# Substitutions at the interface of a minibinder and an archaeal single-stranded DNA-binding protein

The target was the single-stranded DNA-binding protein of a Thermoproteota archaeon. Its binding site comprised strands and adjoining loops, where exposed aromatic side chains lay among several arginines.

Target sequence: MFVKVNELTPDMNEVNIKVRVLEAGELKEIQTFRGERTLSEAVVGDETGRITLTLWGEHAGKVSAGDAIEIKNGYTRVFRGELRLNLGSRGTIEKIADSEVPSIEEVPEISPQVPEGYEPRRRGGRDFRRGRSYSRRRY

The binder was a helical protein of 83 residues that met this surface mainly through its third helix.

Starting sequence: QTPEERFVRFLRFLDGEEEATPEDERFLGALERLSSEAEFEYFIEAQLDVLHDELGPRLHRKYRRDFRRRLERVWRRAQRRRQ

Predicted starting complex, target first:
Amino acid sequence: MFVKVNELTPDMNEVNIKVRVLEAGELKEIQTFRGERTLSEAVVGDETGRITLTLWGEHAGKVSAGDAIEIKNGYTRVFRGELRLNLGSRGTIEKIADSEVPSIEEVPEISPQVPEGYEPRRRGGRDFRRGRSYSRRRY
Amino acid sequence: QTPEERFVRFLRFLDGEEEATPEDERFLGALERLSSEAEFEYFIEAQLDVLHDELGPRLHRKYRRDFRRRLERVWRRAQRRRQ
């Protein structure tokens, strides 16, 4: 099921979305517990808003400003109070027709907001002093 | 060895219950050299992405908090040793 940028919320999985690439950043490398990984960051949007997209691994560096793209099986996470879209090895990206998404100038300068009071999702243990029962889908 | 078994072995390594491989040592070096909270947060996001890719969303949810907590503990110790 396809969604719009303004429908994105924290900790979504299996995100399918069509967006215009507004900006595309340079490749970066970072050490992981499974070796070095590449990534790049882009700003993408549709008629409802814009969001930062992190492209991991094989997807890194594969977009340019102006591209119209379709993402399948992306995911969202909150990073330093900002909601971000991510595309890892379990997801796909394809270029699509320009008519399927707005032009750069038509993308609002609005981004989806992290809900006030948001706490990262937790699974398993709890902060022993809090005893919270929020969703086990925590980050 | 399954992906989950490989990851559990890595957790045991972080707890000092397994010998370090050369890759484990490179990882610890990178983690311990992080000098700011921003660098640490960026580093953690990369690790959690790899965890998601290797184990899938269900097992990622199972381990992500424990994994972050252990990495943070290692990083905090390294920060304390510097001052």
């Amino acid at each position: 099921m396809f969604v719009k940028v303004n429908e994105l919320t924290p900790d979504m999985n299996e995100v399918n979305i069509k967006v215009r690439v507004l900006e595309a950043g340079e490749l970066k490398e970072i050490q992981t517990f499974r070796g070095e990984r590449t990534l790049s960051e882009a700003v993408v949007g549709d008629e409802t808003g814009r969001i930062t997209l992190t492209l991991w691994g094989e997807h890194a560096g594969k977009v340019s400003a102006g591209d119209a793209i379709e993402i399948k099986n992306g995911y969202t996470r909150v990073f330093r109070g900002e909601l971000r879209l991510n595309l890892g090895s379990r997801g796909t990206i394809e270029k699509i027709a320009d008519s399927e998404v707005p032009s750069i100038e038509e993308v609002p300068e609005i981004s989806p907001q992290v809900p006030e009071g948001y706490e990262p999702r937790r699974r398993g243990g709890r902060d022993f002093r809090r005893g919270r029962s929020y969703s086990r889908r925590r980050y | 060895q399954t992906p989950e078994e490989r990851f559990v072995r890595f957790l045991r390594f972080l707890d000092g219950e397994e010998e370090a491989t050369p890759e484990d040592e490179r990882f610890l070096g990178a983690l311990e050299r992080l000098s700011s909270e921003a660098e640490f947060e960026y580093f953690i996001e990369a690790q959690l992405d790899v965890l998601h890719d290797e184990l899938g969303p269900r097992l990622h949810r199972k381990y992500r908090r424990d994994f972050r907590r252990r990495l943070e503990r290692v990083w905090r110790r390294a920060q304390r040793r510097r001052q």

All structures and binding effects described here were computational predictions, not measurements. Each mutant was compared with its parent, the best design up to that point.

## Helices 4 and 1

With D66E, the binder was predicted to bind the target equally well. Neither aspartate nor the longer glutamate made a steady target contact from this helix 4 position, and the parent was kept.

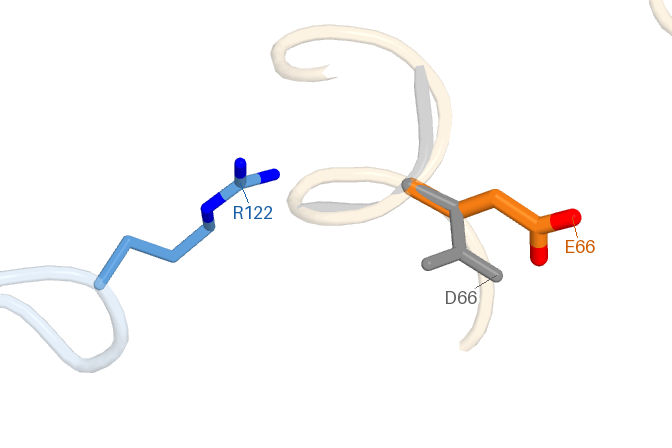
D66E near target R122, with the old binder laid onto the new pose (old side chain gray, new orange, target residues blue). Throughout, dashed lines are the polar contacts of just the one model drawn; the discussion ignores those that don't recur across predictions.

The F10A mutant showed better predicted binding and became the parent. In helix 1, F10 had rested against target F33, which alanine only grazed. The binder shifted: its D49 gained a salt bridge to target R37, and its Y42 and E45 settled against target E41 and W56, although some contact with target S89 was lost. Removing the ring may have let helix 3 seat more favorably.

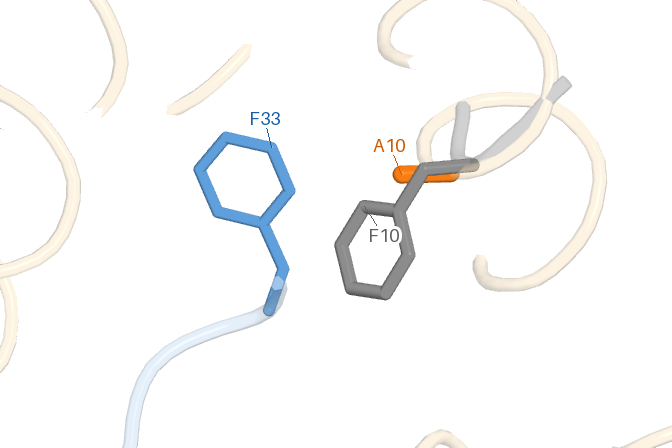
F10A beside target F33, with the old binder laid onto the new pose.

## Helix 3 and the target's strands

The computed effect of D49R was weaker binding, and it was discarded. Aspartate had paired with target R37, hydrogen-bonded to Y75 and lain against W56. In a shifted pose, arginine kept only the W56 contact and approached target R77. A long, positive side chain was probably ill suited to this basic patch.

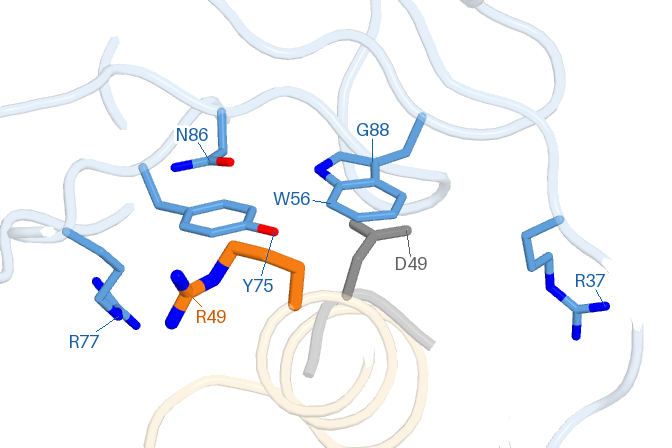
D49R among target R37, W56, Y75, R77, N86 and G88.

Introducing D49Q left predicted binding intact, and the parent stood. Glutamine gave up the bonds to target R37 and Y75 but stayed against W56 and hydrogen-bonded to N86, while binder D53 gained contacts with target G88 and S89. Position 49 apparently did not require a negative charge.

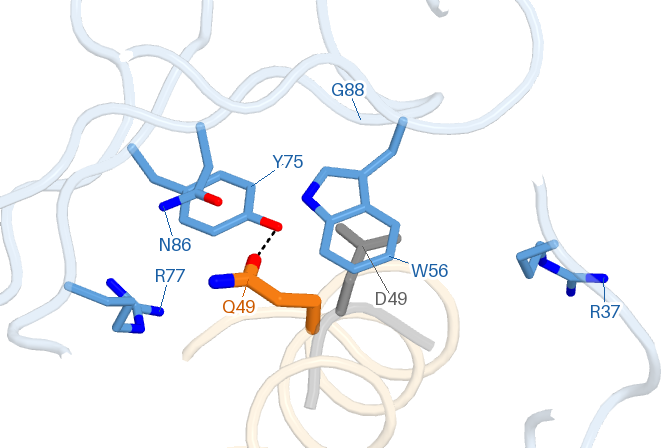
D49Q among target R37, W56, Y75, R77, N86 and G88.

Y42D made the modelled binder hold less tightly and was rejected. Tyrosine had packed against target E41 and F79 and hydrogen-bonded to the former. Aspartate formed a salt bridge with target R80 instead, and the binder moved, its E45 leaving target W56. The new ion pair seemingly could not replace a bulky, largely nonpolar side chain.

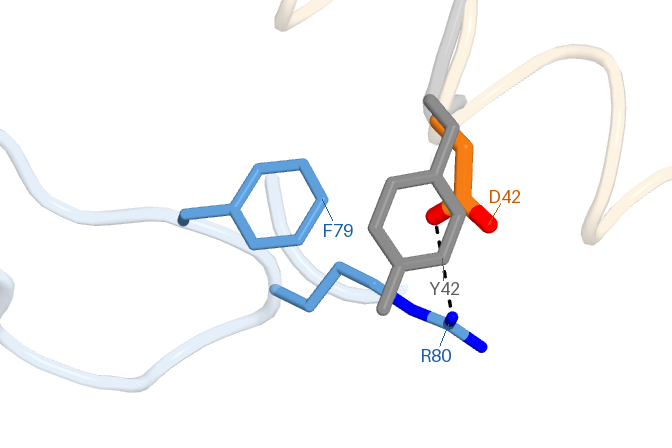
Y42D with target F79 and R80, the old binder laid onto the new pose.

Predictions for A30Y/V50I suggested far poorer binding, and neither substitution was kept. Position 30 in helix 2 still met target Q31, while I50 retained valine's contacts with target T32, F33, R34 and R37 and added W56. The pose changed, and binder Y42 lost its hold on target E41. Added bulk may have displaced the helices, but neither substitution could be blamed individually.

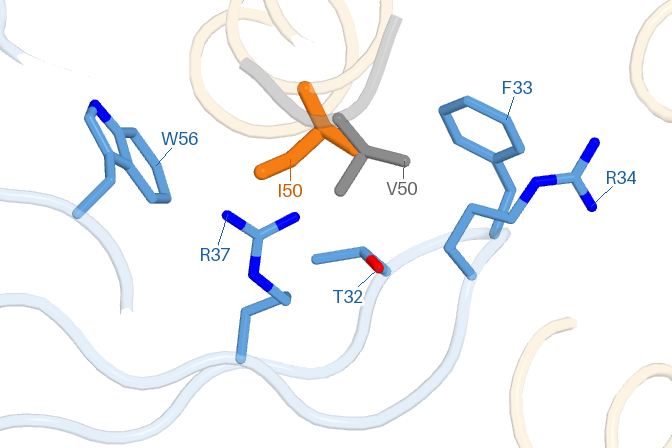
V50I among target T32, F33, R34, R37 and W56.

With D53Y, the binder was expected to bind far worse, so aspartate stayed. D53 had formed a salt bridge with target R37 and hydrogen bonds with S89 and, through its own backbone, R90. Tyrosine merely leaned on S89 in an altered pose, suggesting that this loop suited a compact polar partner.

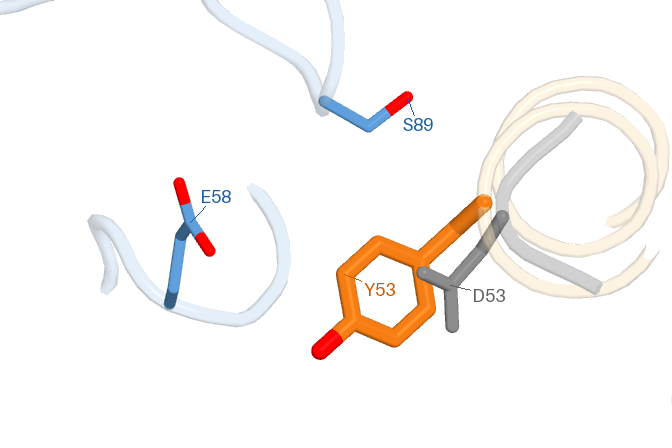
D53Y with target E58 and S89, the old binder laid onto the new pose.

## Around target F33

The F7M mutant showed poorer predicted binding and was dropped. In helix 1, F7 had packed against target F33, whereas methionine found no steady partner. A flexible chain was presumably a poor substitute for contact between two aromatic rings.

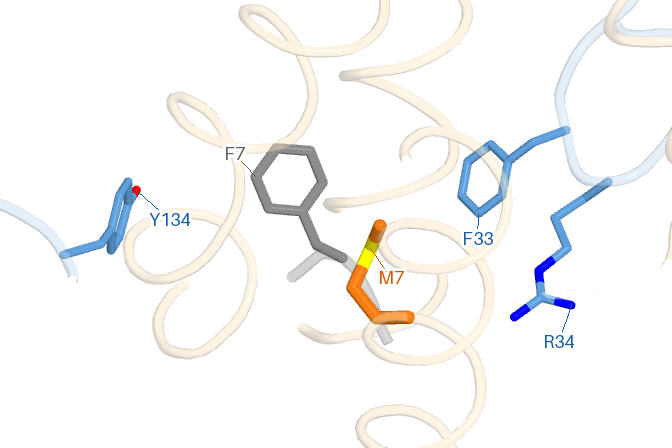
F7M with target F33, R34 and Y134.

The computed effect of Q47N was improved binding, and this mutant became the parent. From helix 3, glutamine had touched target T32 and hydrogen-bonded to the backbone of Q31 and F33. Asparagine lost the Q31 bond, kept the other contacts and also packed against F33. The shorter amide may have fitted this stretch more closely, outweighing the lost bond.

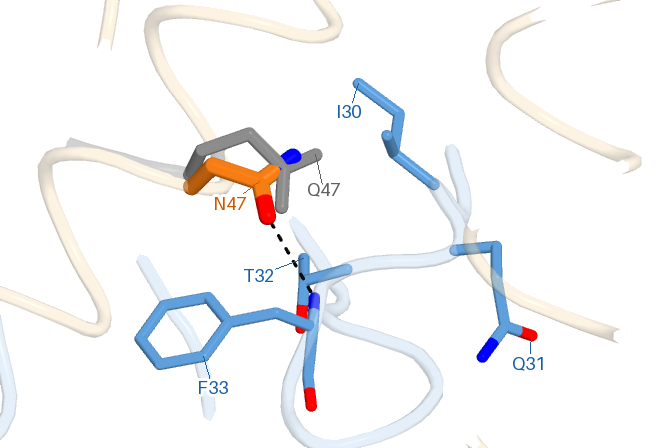
Q47N alongside target I30, Q31, T32 and F33.

## Around target Y75 and W56

Introducing H52K lowered predicted binding, so histidine was retained in helix 3. Lysine preserved the contact with target Y75 and the backbone hydrogen bond to R90, and added a bond to N13, but binder N47 no longer packed against target F33. That loss, or lysine's charge near target arginines, may have been responsible.

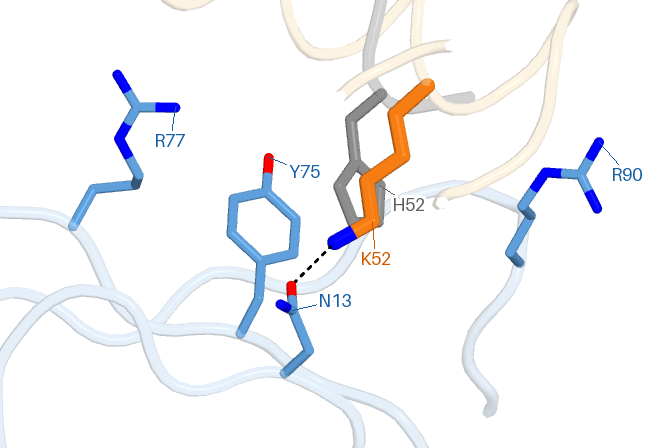
H52K among target N13, Y75, R77 and R90.

D49H/K62Y made the modelled binder hold more tightly, and both substitutions were carried forward. Histidine lost aspartate's salt bridge to target R37 but lay against W56 and hydrogen-bonded to both W56 and Y75, while binder E54 took up the pairing with R37. In helix 4, Y62 just brushed target R137, where lysine had made no steady contact. The contact changes centered on position 49, but the benefit could not be assigned to either substitution alone.

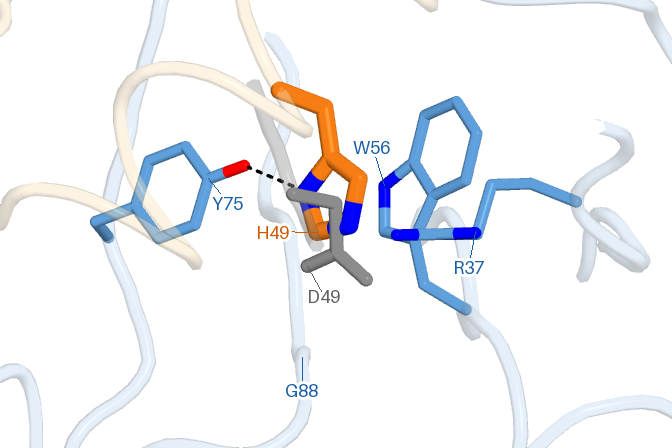
D49H among target R37, W56, Y75 and G88.

Predictions for H49Y suggested poorer binding, and H49 was kept. Tyrosine packed against target R37, W56 and G88 but made neither of histidine's hydrogen bonds. Binder H52 and D53 also lost contacts with target R90 and S89, respectively. The larger ring probably disturbed the local polar network.

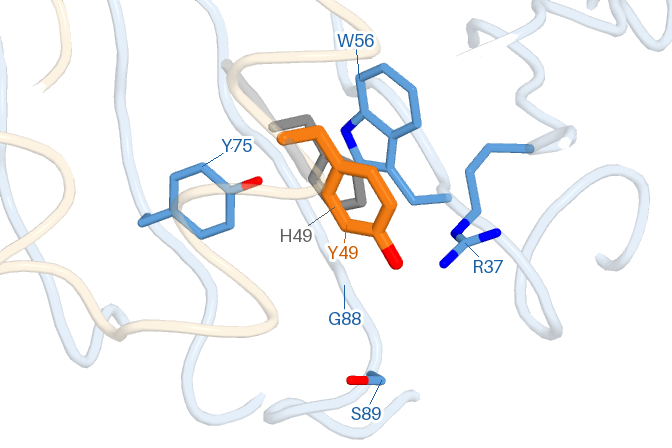
H49Y among target R37, W56, Y75, G88 and S89.

## Helix 4 and the target's C-terminal tail

With R61A/D66E, the binder was predicted to bind about as well as the parent, which stood. Neither original residue had a steady target contact. A61 grazed target R123, and E66 met target G125 and F128. These contacts may have counted for little because a tail so rich in arginine and glycine is likely to be mobile.

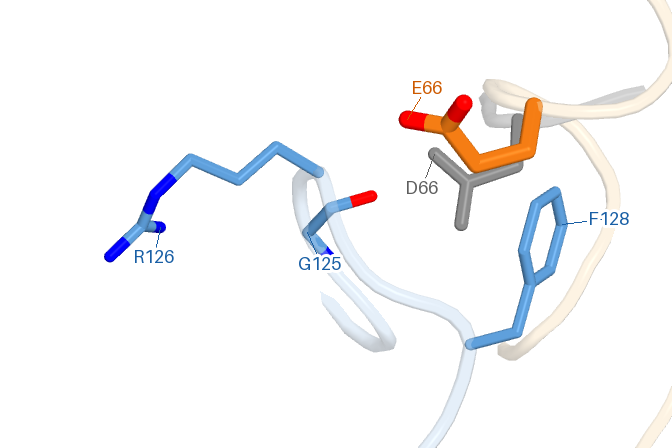
D66E in the double mutant, with target G125, R126 and F128.

The single D66E mutant of this parent showed essentially unchanged predicted binding and was not adopted. Glutamate reached target F128, where aspartate had no steady partner, but brought no evident benefit with or without R61A.

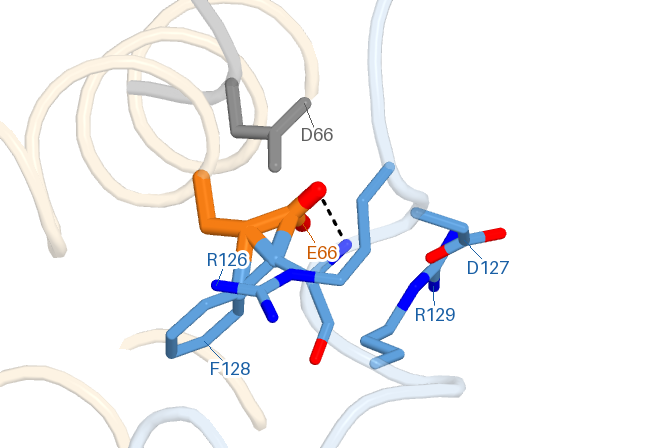
D66E with target R126, D127, F128 and R129.

Computed binding after R65E was comparable to the parent's, and arginine stayed. Glutamate still lay against target R122 and removed the close approach of two positive charges. The contacts did not explain why this relief brought no gain.

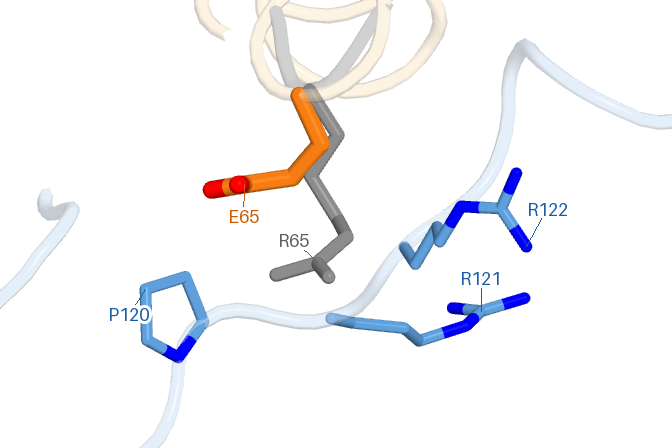
R65E beside target P120, R121 and R122.

## The flanks of helix 3

Introducing E41D into the binder left predicted binding intact, and the parent was kept. Glutamate had touched target R80, while aspartate also formed a salt bridge with it and reached F79. Surface ion pairs compete with water, which may have limited the benefit.

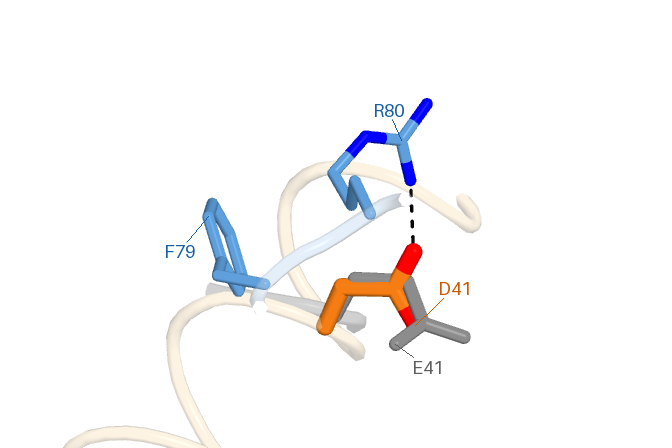
Binder E41D with target F79 and R80.

E54N left the modelled binder holding much as before and was not carried forward. Glutamate had formed salt bridges with target R34 and R37, whereas asparagine only skimmed R34 and R90. Binder N47 gained a hydrogen bond to the backbone of target Q31, so the bridges were perhaps either dispensable or compensated.

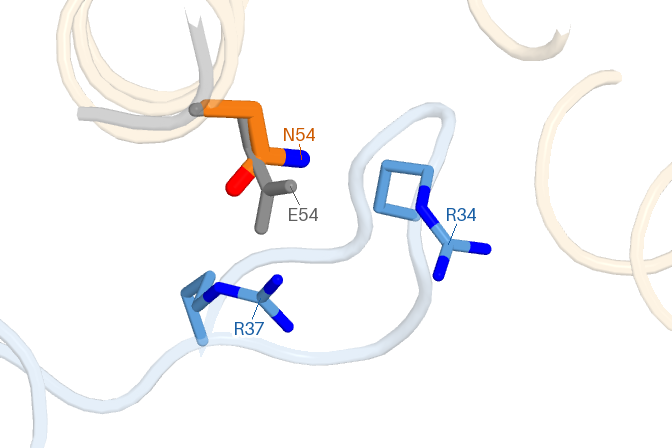
E54N with target R34 and R37.

Predictions for Y42I suggested little change in binding, and tyrosine remained. Isoleucine lost the hydrogen bond to target E41 and only lightly touched I30 and F79, against which tyrosine had packed. Taken with Y42D, this implied that nonpolar character mattered more here than the hydroxyl group.

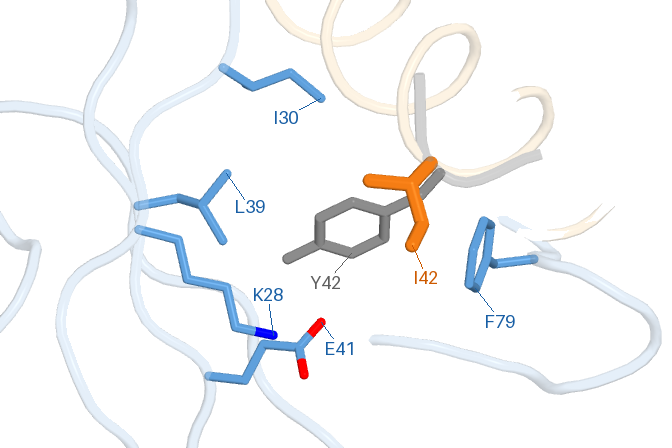
Y42I among target K28, I30, L39, E41 and F79.

## The interface as a whole

The best design carried F10A/Q47N/D49H/K62Y. It was predicted to bind far better than the starting design, and its interface was modelled with confidence.

Final sequence: QTPEERFVRALRFLDGEEEATPEDERFLGALERLSSEAEFEYFIEANLHVLHDELGPRLHRYYRRDFRRRLERVWRRAQRRRQ

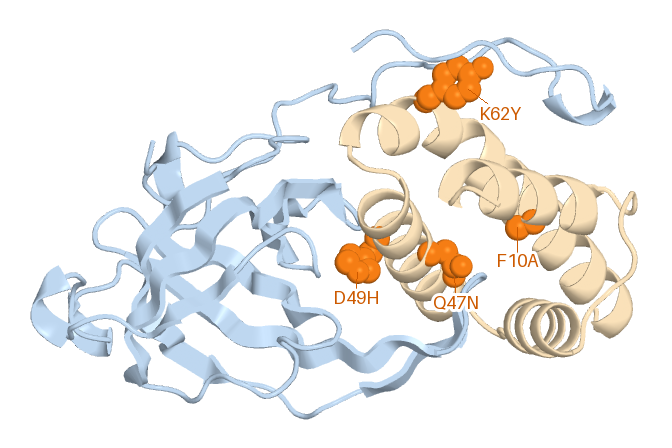
The final complex, with the target pale blue, the binder pale orange and the side chains changed by F10A/Q47N/D49H/K62Y as orange spheres.

The predictions favored a binder that surrounded target F33 with F7, F27, V50 and F67. Phenylalanine was preferred to methionine at binder position 7, but alanine to phenylalanine at 10. Along helix 3, they favored a short amide at 47 against the target backbone, histidine at 49 (adopted together with Y62) beside target W56 and Y75, histidine at 52, and aspartate at 53 against the target's S89 loop. Binder position 42 accepted either tyrosine or isoleucine.

The predictions argued against arginine or tyrosine at binder position 49, lysine at 52 and aspartate at 42, and most strongly against tyrosine at 53 or the joint enlargement of 30 and 50. Despite the target's many arginines, adjusting charged residues at binder positions 41, 54, 61, 65 and 66 made little difference. Predicted binding appeared to depend more on side-chain fit and well-placed hydrogen bonds than on additional salt bridges.